# Interface mutations in an antibody Fv against a DUF6950 protein

Target, a DUF6950 domain-containing protein from Paracoccaceae: MAEGLNAYLARTWDRPFVWGECDCTLWVADWCAERWGQDPAASFRGRYSTQDEAEALTAGGLLETIRPFMGFLVEWTEARPGDVGVVMIDGRETAAIRTENGWAVKSLAGMGEANMPALAIWGS

Starting Fv, numbered sequentially along each chain: VH: QVELVQSGAEVKKPGESLKISCKGSGYTFTSYAIGWVRQAPGKGLEWMGIILPNLGLTRYSPSFQGQVTISADKSISTAYLQWSSLKASDTAMYYCARIIITFVSLYLDYWGQGTLVTVSS VL: DIALTQPASVSGSPGQSITISCTGTSSDVGVIGYVSWYQQHPGKAPKLMIYEDSKRPSGVSNRFSGSKSGNTASLTISGLQAEDEADYYCSSDGGRPFDQVFGGGTKLTVL

Folding the sequences together gives this model.
Amino acid sequence: MAEGLNAYLARTWDRPFVWGECDCTLWVADWCAERWGQDPAASFRGRYSTQDEAEALTAGGLLETIRPFMGFLVEWTEARPGDVGVVMIDGRETAAIRTENGWAVKSLAGMGEANMPALAIWGS
Amino acid sequence: QVELVQSGAEVKKPGESLKISCKGSGYTFTSYAIGWVRQAPGKGLEWMGIILPNLGLTRYSPSFQGQVTISADKSISTAYLQWSSLKASDTAMYYCARIIITFVSLYLDYWGQGTLVTVSS
Amino acid sequence: DIALTQPASVSGSPGQSITISCTGTSSDVGVIGYVSWYQQHPGKAPKLMIYEDSKRPSGVSNRFSGSKSGNTASLTISGLQAEDEADYYCSSDGGRPFDQVFGGGTKLTVL
Repeated sequence: MAEGLNAYLARTWDRPFVWGECDCTLWVADWCAERWGQDPAASFRGRYSTQDEAEALTAGGLLETIRPFMGFLVEWTEARPGDVGVVMIDGRETAAIRTENGWAVKSLAGMGEANMPALAIWGS
Repeated sequence: QVELVQSGAEVKKPGESLKISCKGSGYTFTSYAIGWVRQAPGKGLEWMGIILPNLGLTRYSPSFQGQVTISADKSISTAYLQWSSLKASDTAMYYCARIIITFVSLYLDYWGQGTLVTVSS
Repeated sequence: DIALTQPASVSGSPGQSITISCTGTSSDVGVIGYVSWYQQHPGKAPKLMIYEDSKRPSGVSNRFSGSKSGNTASLTISGLQAEDEADYYCSSDGGRPFDQVFGGGTKLTVL
């Protein structure tokens, strides 16, 4: 469990941020596909390549946009390493992966971590 | 009380190897990255690279890729900078610093005292 | 290909305010990322003065302030004092994950 997460982080932590290929949402979806064999972003891939296009697809909020696709996981009130979630960062709902240190987010700087409550948490 | 203590000054000859250290205390070492910065005599600061000690993940500035090795031993809260074969141009002050990585930025909040490396024949 | 340009030197008298600029340059169009500022006295390690353009760490005097407009960040020191005489460096994202770049540094002289 933690070893699989650590391998994913080691492989992807310095991958360049590219809208529609490896962004804050798709980085988390790639983890879901690797960990559980299910891609919650499958229907969104290939449909955007810019920030504006991504924001248009999630105009009703990221959480409500992705919730219909998360049914392969259990929604929890407390996170464990390897779980995924949505956190609030500077007023924006943002996809994240739970680590031992907090919530990790793929970003332009590389990968950031912060301790904060999640709006929703999904895991096995 | 966050403190980064670096190993002492070194005087070396070209071709010799060297490993200098940076020991962190007063905080959870594995929760923060460590960066290395070079300052040649009379010159400005140059970014060398970063390590995430918990996973041992490293990334180098293009100017230093292949020139040095950054490593850490998290069991003793220590990061390292290492040369396999020193050159006279490696003469410089070397700083380690604790790195804060946010969702949008990276900055160096606490610095070690520096290690002076002098390489001369 | 990001570079940060600072003036080589600035000077001011005790009690005055001075501003040090840090301008991003690139062959490609882009806005510099968040900027941090470091103070270095002779023979000493650098010290973080400003992060994320305008935020001050605990223990840094409120005489130091930061701002950014477009591609130029500014460090302003009000009520200049003799101990402010030092070298000042800006730093920002180098255009690659986990990469940084420093400006060339500015020597502040207090006359």

All structures are computed, and every statement about binding rests on a prediction of the interface, not a measurement.

## CDR-H2 and CDR-L3 around target Trp13

The first design is VH Leu57Val + VL Pro97Ala + VL Phe98Leu. VH Leu57 lies against Ala10 and Trp13 (residues without VH or VL are the target's), and VL Pro97 against Asp14. VL Phe98 contacts Trp13, Asp14, Gly110 and Met111 and shares a backbone hydrogen bond with Ala109. Modeling suggests a large loss of affinity, so the starting Fv remains the working design. No reliable pose emerges, but three smaller side chains may leave this surface poorly covered.

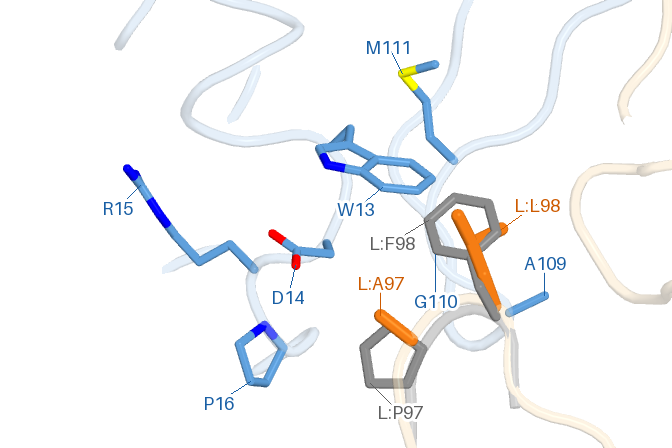
VL Phe98Leu + VL Pro97Ala, overlaid on the earlier pose near Trp13 and Asp14, with old side chains gray, new ones orange and target residues blue. The close-ups each come from a single predicted structure, whose polar contacts are dashed; the text goes by what most predictions agree on, which may be fewer bonds.

VH Asn54His + VL Phe98His changes an asparagine with no steady contact and the same phenylalanine. We would expect stronger binding, and this becomes the working design. VH His54 hydrogen-bonds to Asn101 and Glu113, while VL His98 keeps the Ala109 bond and adds one to the Met111 backbone. Elsewhere, VH Thr30 bonds to Asn101, and VH Ile101 meets Ala109 and Met111. The added hydrogen bonds probably help, although the two mutations cannot be separated.

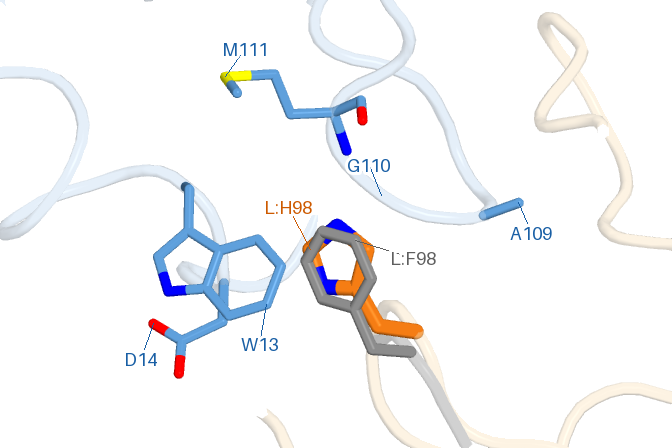
VL Phe98His beside Trp13, Asp14, Ala109 and Met111.

VH Ile50Phe + VH Leu57Trp enlarges an isoleucine that grazes Trp13 and the leucine against Ala10 and Trp13. Grafting the pair onto the working design greatly loosens its predicted grip, and it is dropped. The Fv cannot be placed with confidence; the two rings may crowd Trp13.

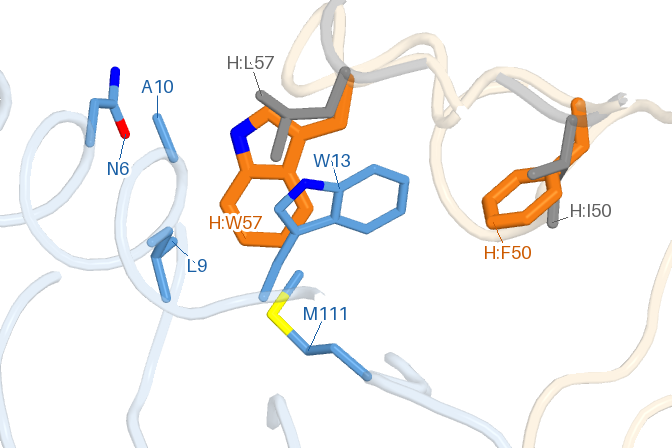
VH Leu57Trp + VH Ile50Phe, overlaid on the earlier pose near Leu9, Ala10 and Trp13.

VH His54Gln + VL His98Ile replaces both histidines, one bonded to Asn101 and Glu113, the other to the Ala109 and Met111 backbones. This design is predicted to bind far less strongly and is not kept. Its pose is uncertain, but isoleucine offers no side-chain hydrogen bond, and glutamine may not reproduce histidine's geometry.

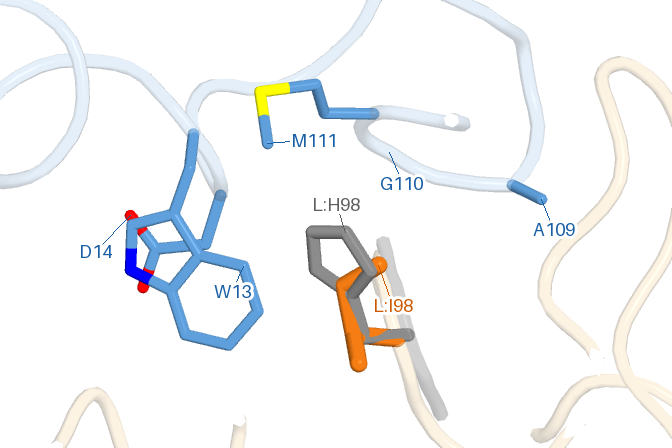
VL His98Ile near Trp13, Ala109 and Met111.

VH His54Gln + VH Leu57Val + VL His98Gln exchanges the same hydrogen-bonding histidines and shortens the leucine beside Ala10 and Trp13. Against the working design, it is computed to be much the weaker binder and is discarded. Without a dependable structure the cause is unclear, though retaining polar side chains seems insufficient in this combination.

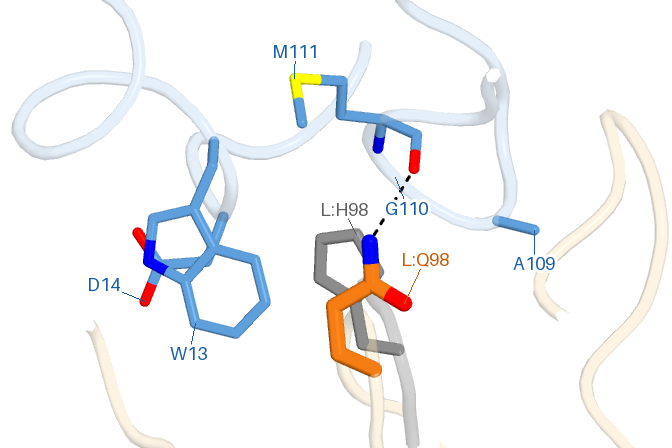
VL His98Gln near Trp13, Ala109 and Met111.

VH Leu55Phe + VH Leu57Phe + VL His98Asn alters one leucine on Leu9, another on Ala10 and Trp13, and the histidine bonded to Ala109 and Met111. Modeling suggests a gain in affinity, and all three mutations are carried forward. VH Phe55 now spans Leu9, Thr99, Met111 and Glu113, and VH Phe57 covers Leu9, Ala10, Trp13 and Met111. VL Asn98 gives up Asp14 but keeps both hydrogen bonds. The rings plausibly fill hydrophobic space between the target's helix and strand, while the compact amide still satisfies the backbone.

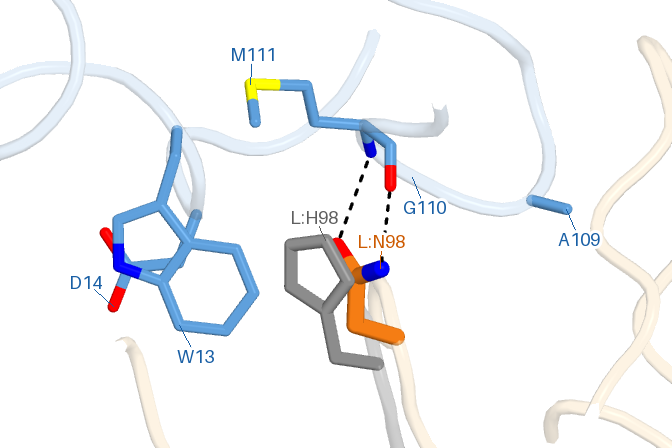
VL His98Asn beside Trp13, Asp14, Ala109 and Met111.

## CDR-H3 and neighboring loops

Next is VH Ala33Pro + VH Phe103Leu + VH Ser105Thr. VH Ala33 has no steady contact, and VH Ser105 only brushes Ala109. VH Phe103 contacts Phe17, Cys24, Arg92, Thr94, Ser107 and Leu108, bonding to the last two through its backbone. We would expect tighter binding, and this becomes the working design. VH Leu103 keeps those bonds and rests against Ile89, Arg92 and Ser107, while the other two positions stay peripheral. Leucine may fit better, or proline may stiffen CDR-H1; the contacts do not settle the cause.

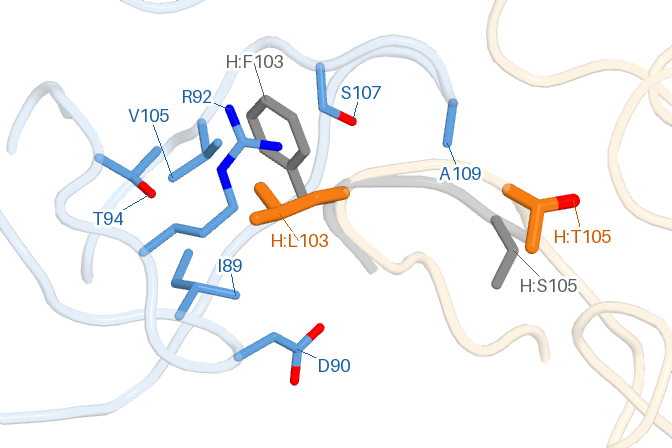
VH Phe103Leu + VH Ser105Thr near Ile89, Arg92, Ser107 and Ala109.

VH Leu103Asp + VL Asn98Arg puts charges in place of the leucine on Ile89, Arg92 and Ser107 and the asparagine on Trp13 and Gly110. Adding them sharply loosens the modeled grip, and neither is retained. No trustworthy pose results. Despite nearby Arg92, burying aspartate could be costly, and arginine may be too long for its site.

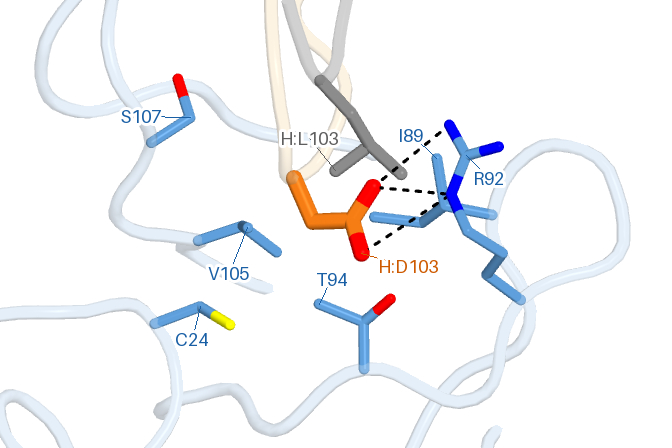
VH Leu103Asp among Ile89, Arg92, Val105 and Ser107.

VH Ser31Asp + VH Ile101Tyr changes two marginal contacts, the serine near Asn101 and Glu113 and the isoleucine near Ala109, Met111 and Gly112. The design is predicted to bind much less strongly and is set aside. VH Asp31 bonds to Asn101 and Asn115, and VH Tyr101 lies along Ala109 to Gly112. However, VL Asn98 loses Gly110 and its Met111 bond, and VH Leu103 no longer rests on Ser107. The new contacts may displace more valuable ones.

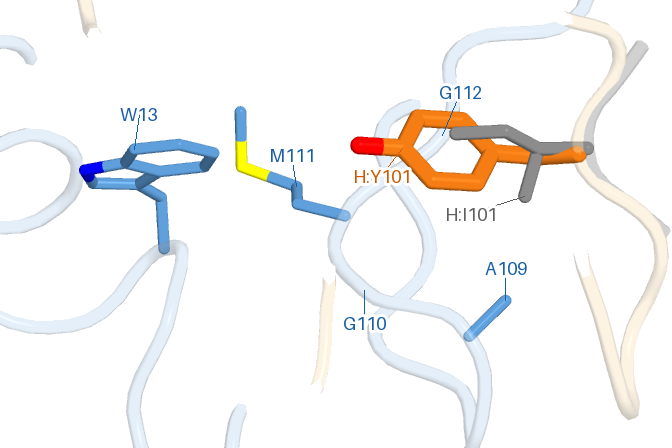
VH Ile101Tyr beside Trp13 and Ala109 to Gly112.

VH Phe57Pro + VH Leu103Phe + VL Asn98Arg changes the ring on the target helix, the leucine beside Ile89 and the asparagine bonded to Met111. It is computed to be a far weaker binder than the working design, which stands. Its placement is unresolved, but proline removes the aromatic surface and could distort CDR-H2.

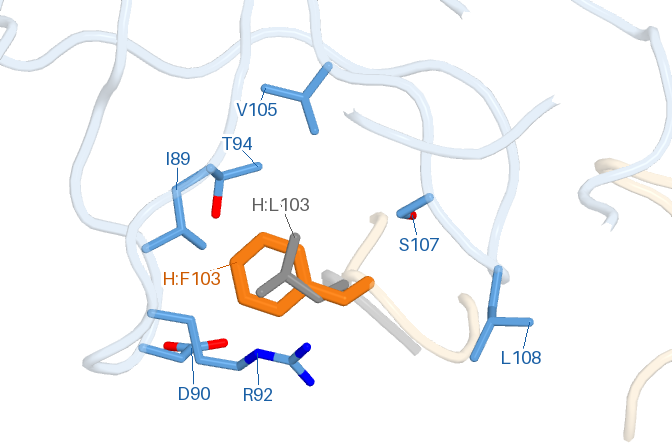
VH Leu103Phe, overlaid on the earlier pose near Ile89, Arg92 and Ser107.

## The target helix and adjoining loop

In VH Thr58Gln + VL Pro97Gly + VL Asn98Tyr, the outgoing threonine grazes Trp13, the proline contacts Asp14 and Pro16, and the asparagine contacts Trp13 and Gly110. Modeling suggests a loss of affinity, so the working design is unchanged. VH Gln58 stays marginal, and VL Tyr98 keeps the existing hydrogen bonds while adding one to the Trp13 backbone. VL Gly97 merely skims Leu108 and Ala109. Losing proline's packing and rigidity may outweigh the added bond.

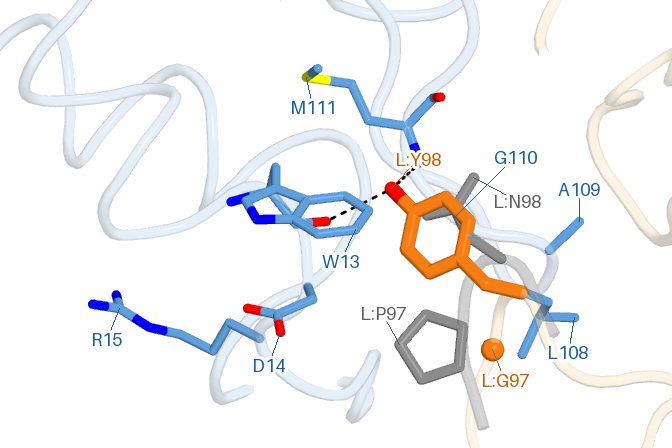
VL Asn98Tyr + VL Pro97Gly near Trp13, Asp14, Ala109 and Met111.

VH Thr30Tyr + VH Phe57Asn replaces a threonine hydrogen-bonded to Asn101 and the ring covering Leu9, Ala10, Trp13 and Met111. We would expect far weaker binding, and the pair is dropped. The modeled pose is unreliable, but a small amide probably suits that hydrophobic patch poorly, and tyrosine may disrupt the Asn101 bonds.

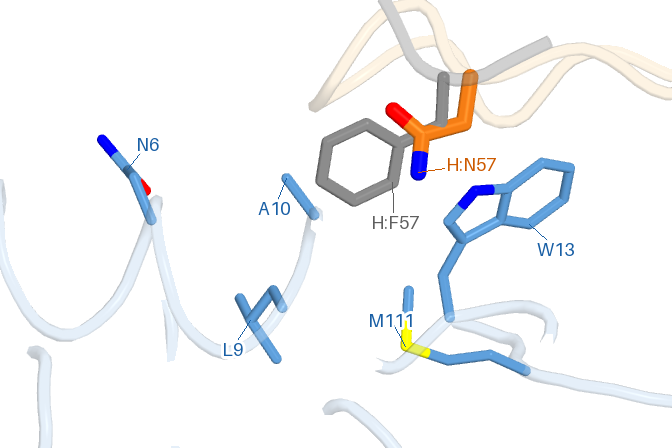
VH Phe57Asn among Leu9, Ala10, Trp13 and Met111.

VH Leu52Gln + VH Phe57Tyr changes a leucine on Trp13 and the same ring. Grafting them on greatly weakens the predicted grip, and neither is kept. VH Gln52 bonds to Glu113 instead of covering Trp13. VH Tyr57 bonds to the Asn6 and Ala10 backbones but leaves Met111. VH Leu103 also loses Ser107, and VL Asn98 loses Gly110, suggesting that the new bonds come at the cost of the wider fit.

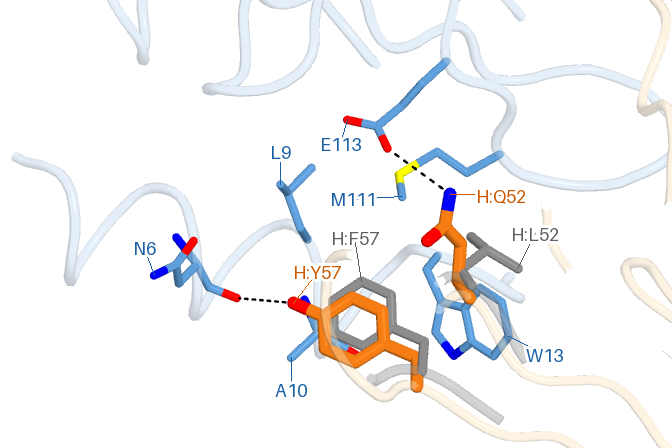
VH Phe57Tyr + VH Leu52Gln near Asn6, Ala10, Trp13 and Glu113.

## The target segment from Ser107 to Met111

VH Leu103Phe + VH Val104Ser + VL Asn98Tyr replaces the leucine on Ile89 and Arg92, a valine skimming Ser107 to Ala109, and the asparagine on Trp13 and Gly110. This design is predicted to bind far less strongly and is discarded. VH Phe103 trades Ile89 and Arg92 for Phe17 and Cys24, VH Ser104 stays peripheral, and VL Tyr98 again bonds to the Trp13 backbone. The ring may fit less well, and serine may make the loop more flexible.

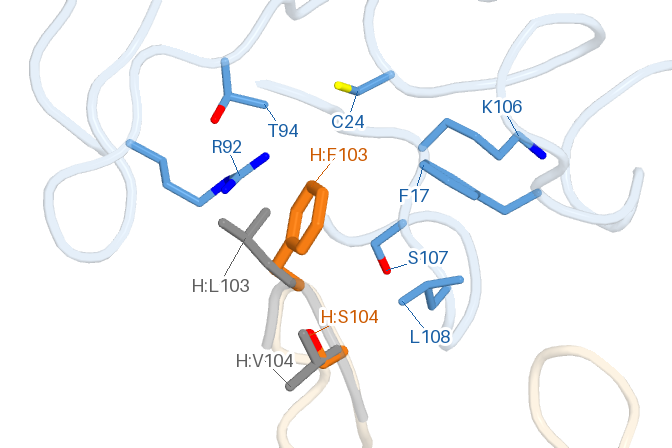
VH Leu103Phe + VH Val104Ser near Phe17, Cys24, Ser107 and Leu108.

VH Leu103Ile + VH Leu106Tyr + VL Asn98His revisits that leucine and asparagine and enlarges a residue that brushes Ala109. It is modeled as much the weaker binder and is not adopted. VH Ile103 keeps its backbone bonds but packs only against Ile89. VH Tyr106 settles on Ala109, and VL His98 retains both hydrogen bonds. Isoleucine's branching may fit poorly, but the contacts hardly explain so large a loss.

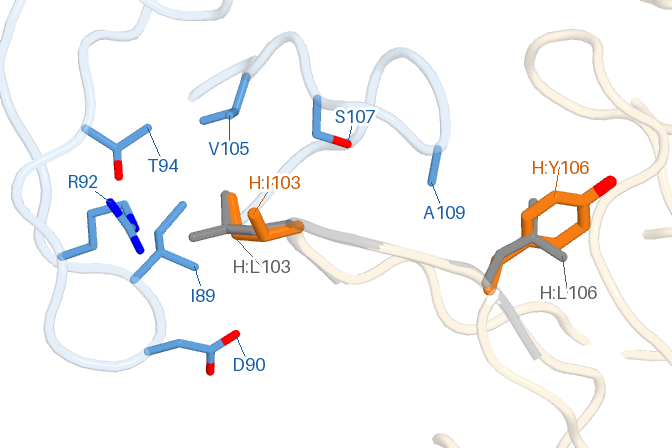
VH Leu103Ile + VH Leu106Tyr near Ile89, Arg92, Ser107 and Ala109.

VH Phe55Met + VL Asn98Ser exchanges the ring spanning Leu9, Thr99, Met111 and Glu113 and the asparagine bonded to Met111. Modeling suggests lower affinity, and the working design stays. VH Met55 reaches only Asn6, while VL Ser98 loses Gly110 and the Met111 bond. Both changes probably weaken the hold around Met111.

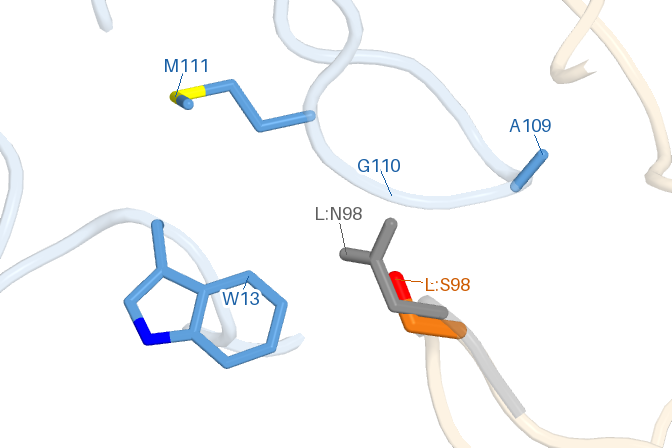
VL Asn98Ser beside Trp13, Ala109, Gly110 and Met111.

VH Thr58Gln + VH Leu103Phe + VL Asn98Tyr changes the threonine grazing Trp13, the leucine on Ile89 and Arg92, and the asparagine bonded to Ala109 and Met111. We would expect weaker binding, and the mutations are not kept. VH Gln58 remains marginal, and VH Phe103 contacts Cys24 and Ser107 but loses the Ser107 bond. VL Tyr98 gains the Trp13 bond and loses the one to Ala109. The larger side chains may disturb the backbone pairing.

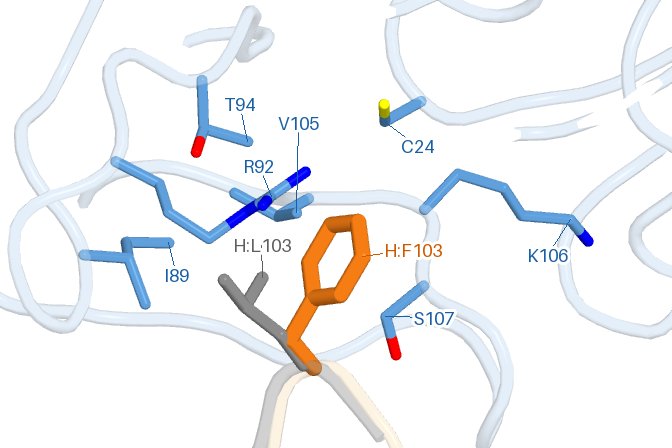
VH Leu103Phe near Cys24, Ile89, Arg92 and Ser107.

## The whole interface

The best design, predicted to bind far better than the starting Fv, is VH Ala33Pro + VH Asn54His + VH Leu55Phe + VH Leu57Phe + VH Phe103Leu + VH Ser105Thr + VL Phe98Asn.

Final sequence: VH: QVELVQSGAEVKKPGESLKISCKGSGYTFTSYPIGWVRQAPGKGLEWMGIILPHFGFTRYSPSFQGQVTISADKSISTAYLQWSSLKASDTAMYYCARIIITLVTLYLDYWGQGTLVTVSS VL: DIALTQPASVSGSPGQSITISCTGTSSDVGVIGYVSWYQQHPGKAPKLMIYEDSKRPSGVSNRFSGSKSGNTASLTISGLQAEDEADYYCSSDGGRPNDQVFGGGTKLTVL

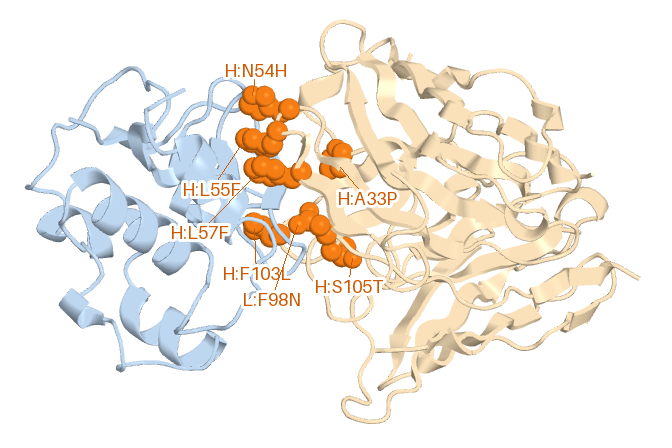
The final complex, with the target pale blue, the Fv pale orange and side chains that differ from the start as orange spheres.

Because no mutation appears alone, preferences at single positions are inferences. The predictions favor hydrophobic cover over Leu9, Ala10, Trp13 and Met111, supplied by VH Leu52, VH Phe55 and VH Phe57. They also favor backbone pairing along Ser107 to Ala109, with a medium-sized aliphatic VH Leu103 beside Ile89 and a compact polar VL Asn98 that also bonds to Met111. Around this core, VH Thr30 bonds to Asn101, VH His54 bonds to Glu113, VH Arg59 forms a salt bridge with Asp14, and VL Pro97 rests on Asp14 and Pro16.

The predictions disfavor combinations that put small, polar or oversized residues at VH 57, charges at VH 103 or VL 98, or tyrosine at VH 101 or VL 98. Extra hydrogen bonds appear to be a poor trade when they disturb the existing packing and backbone pairing.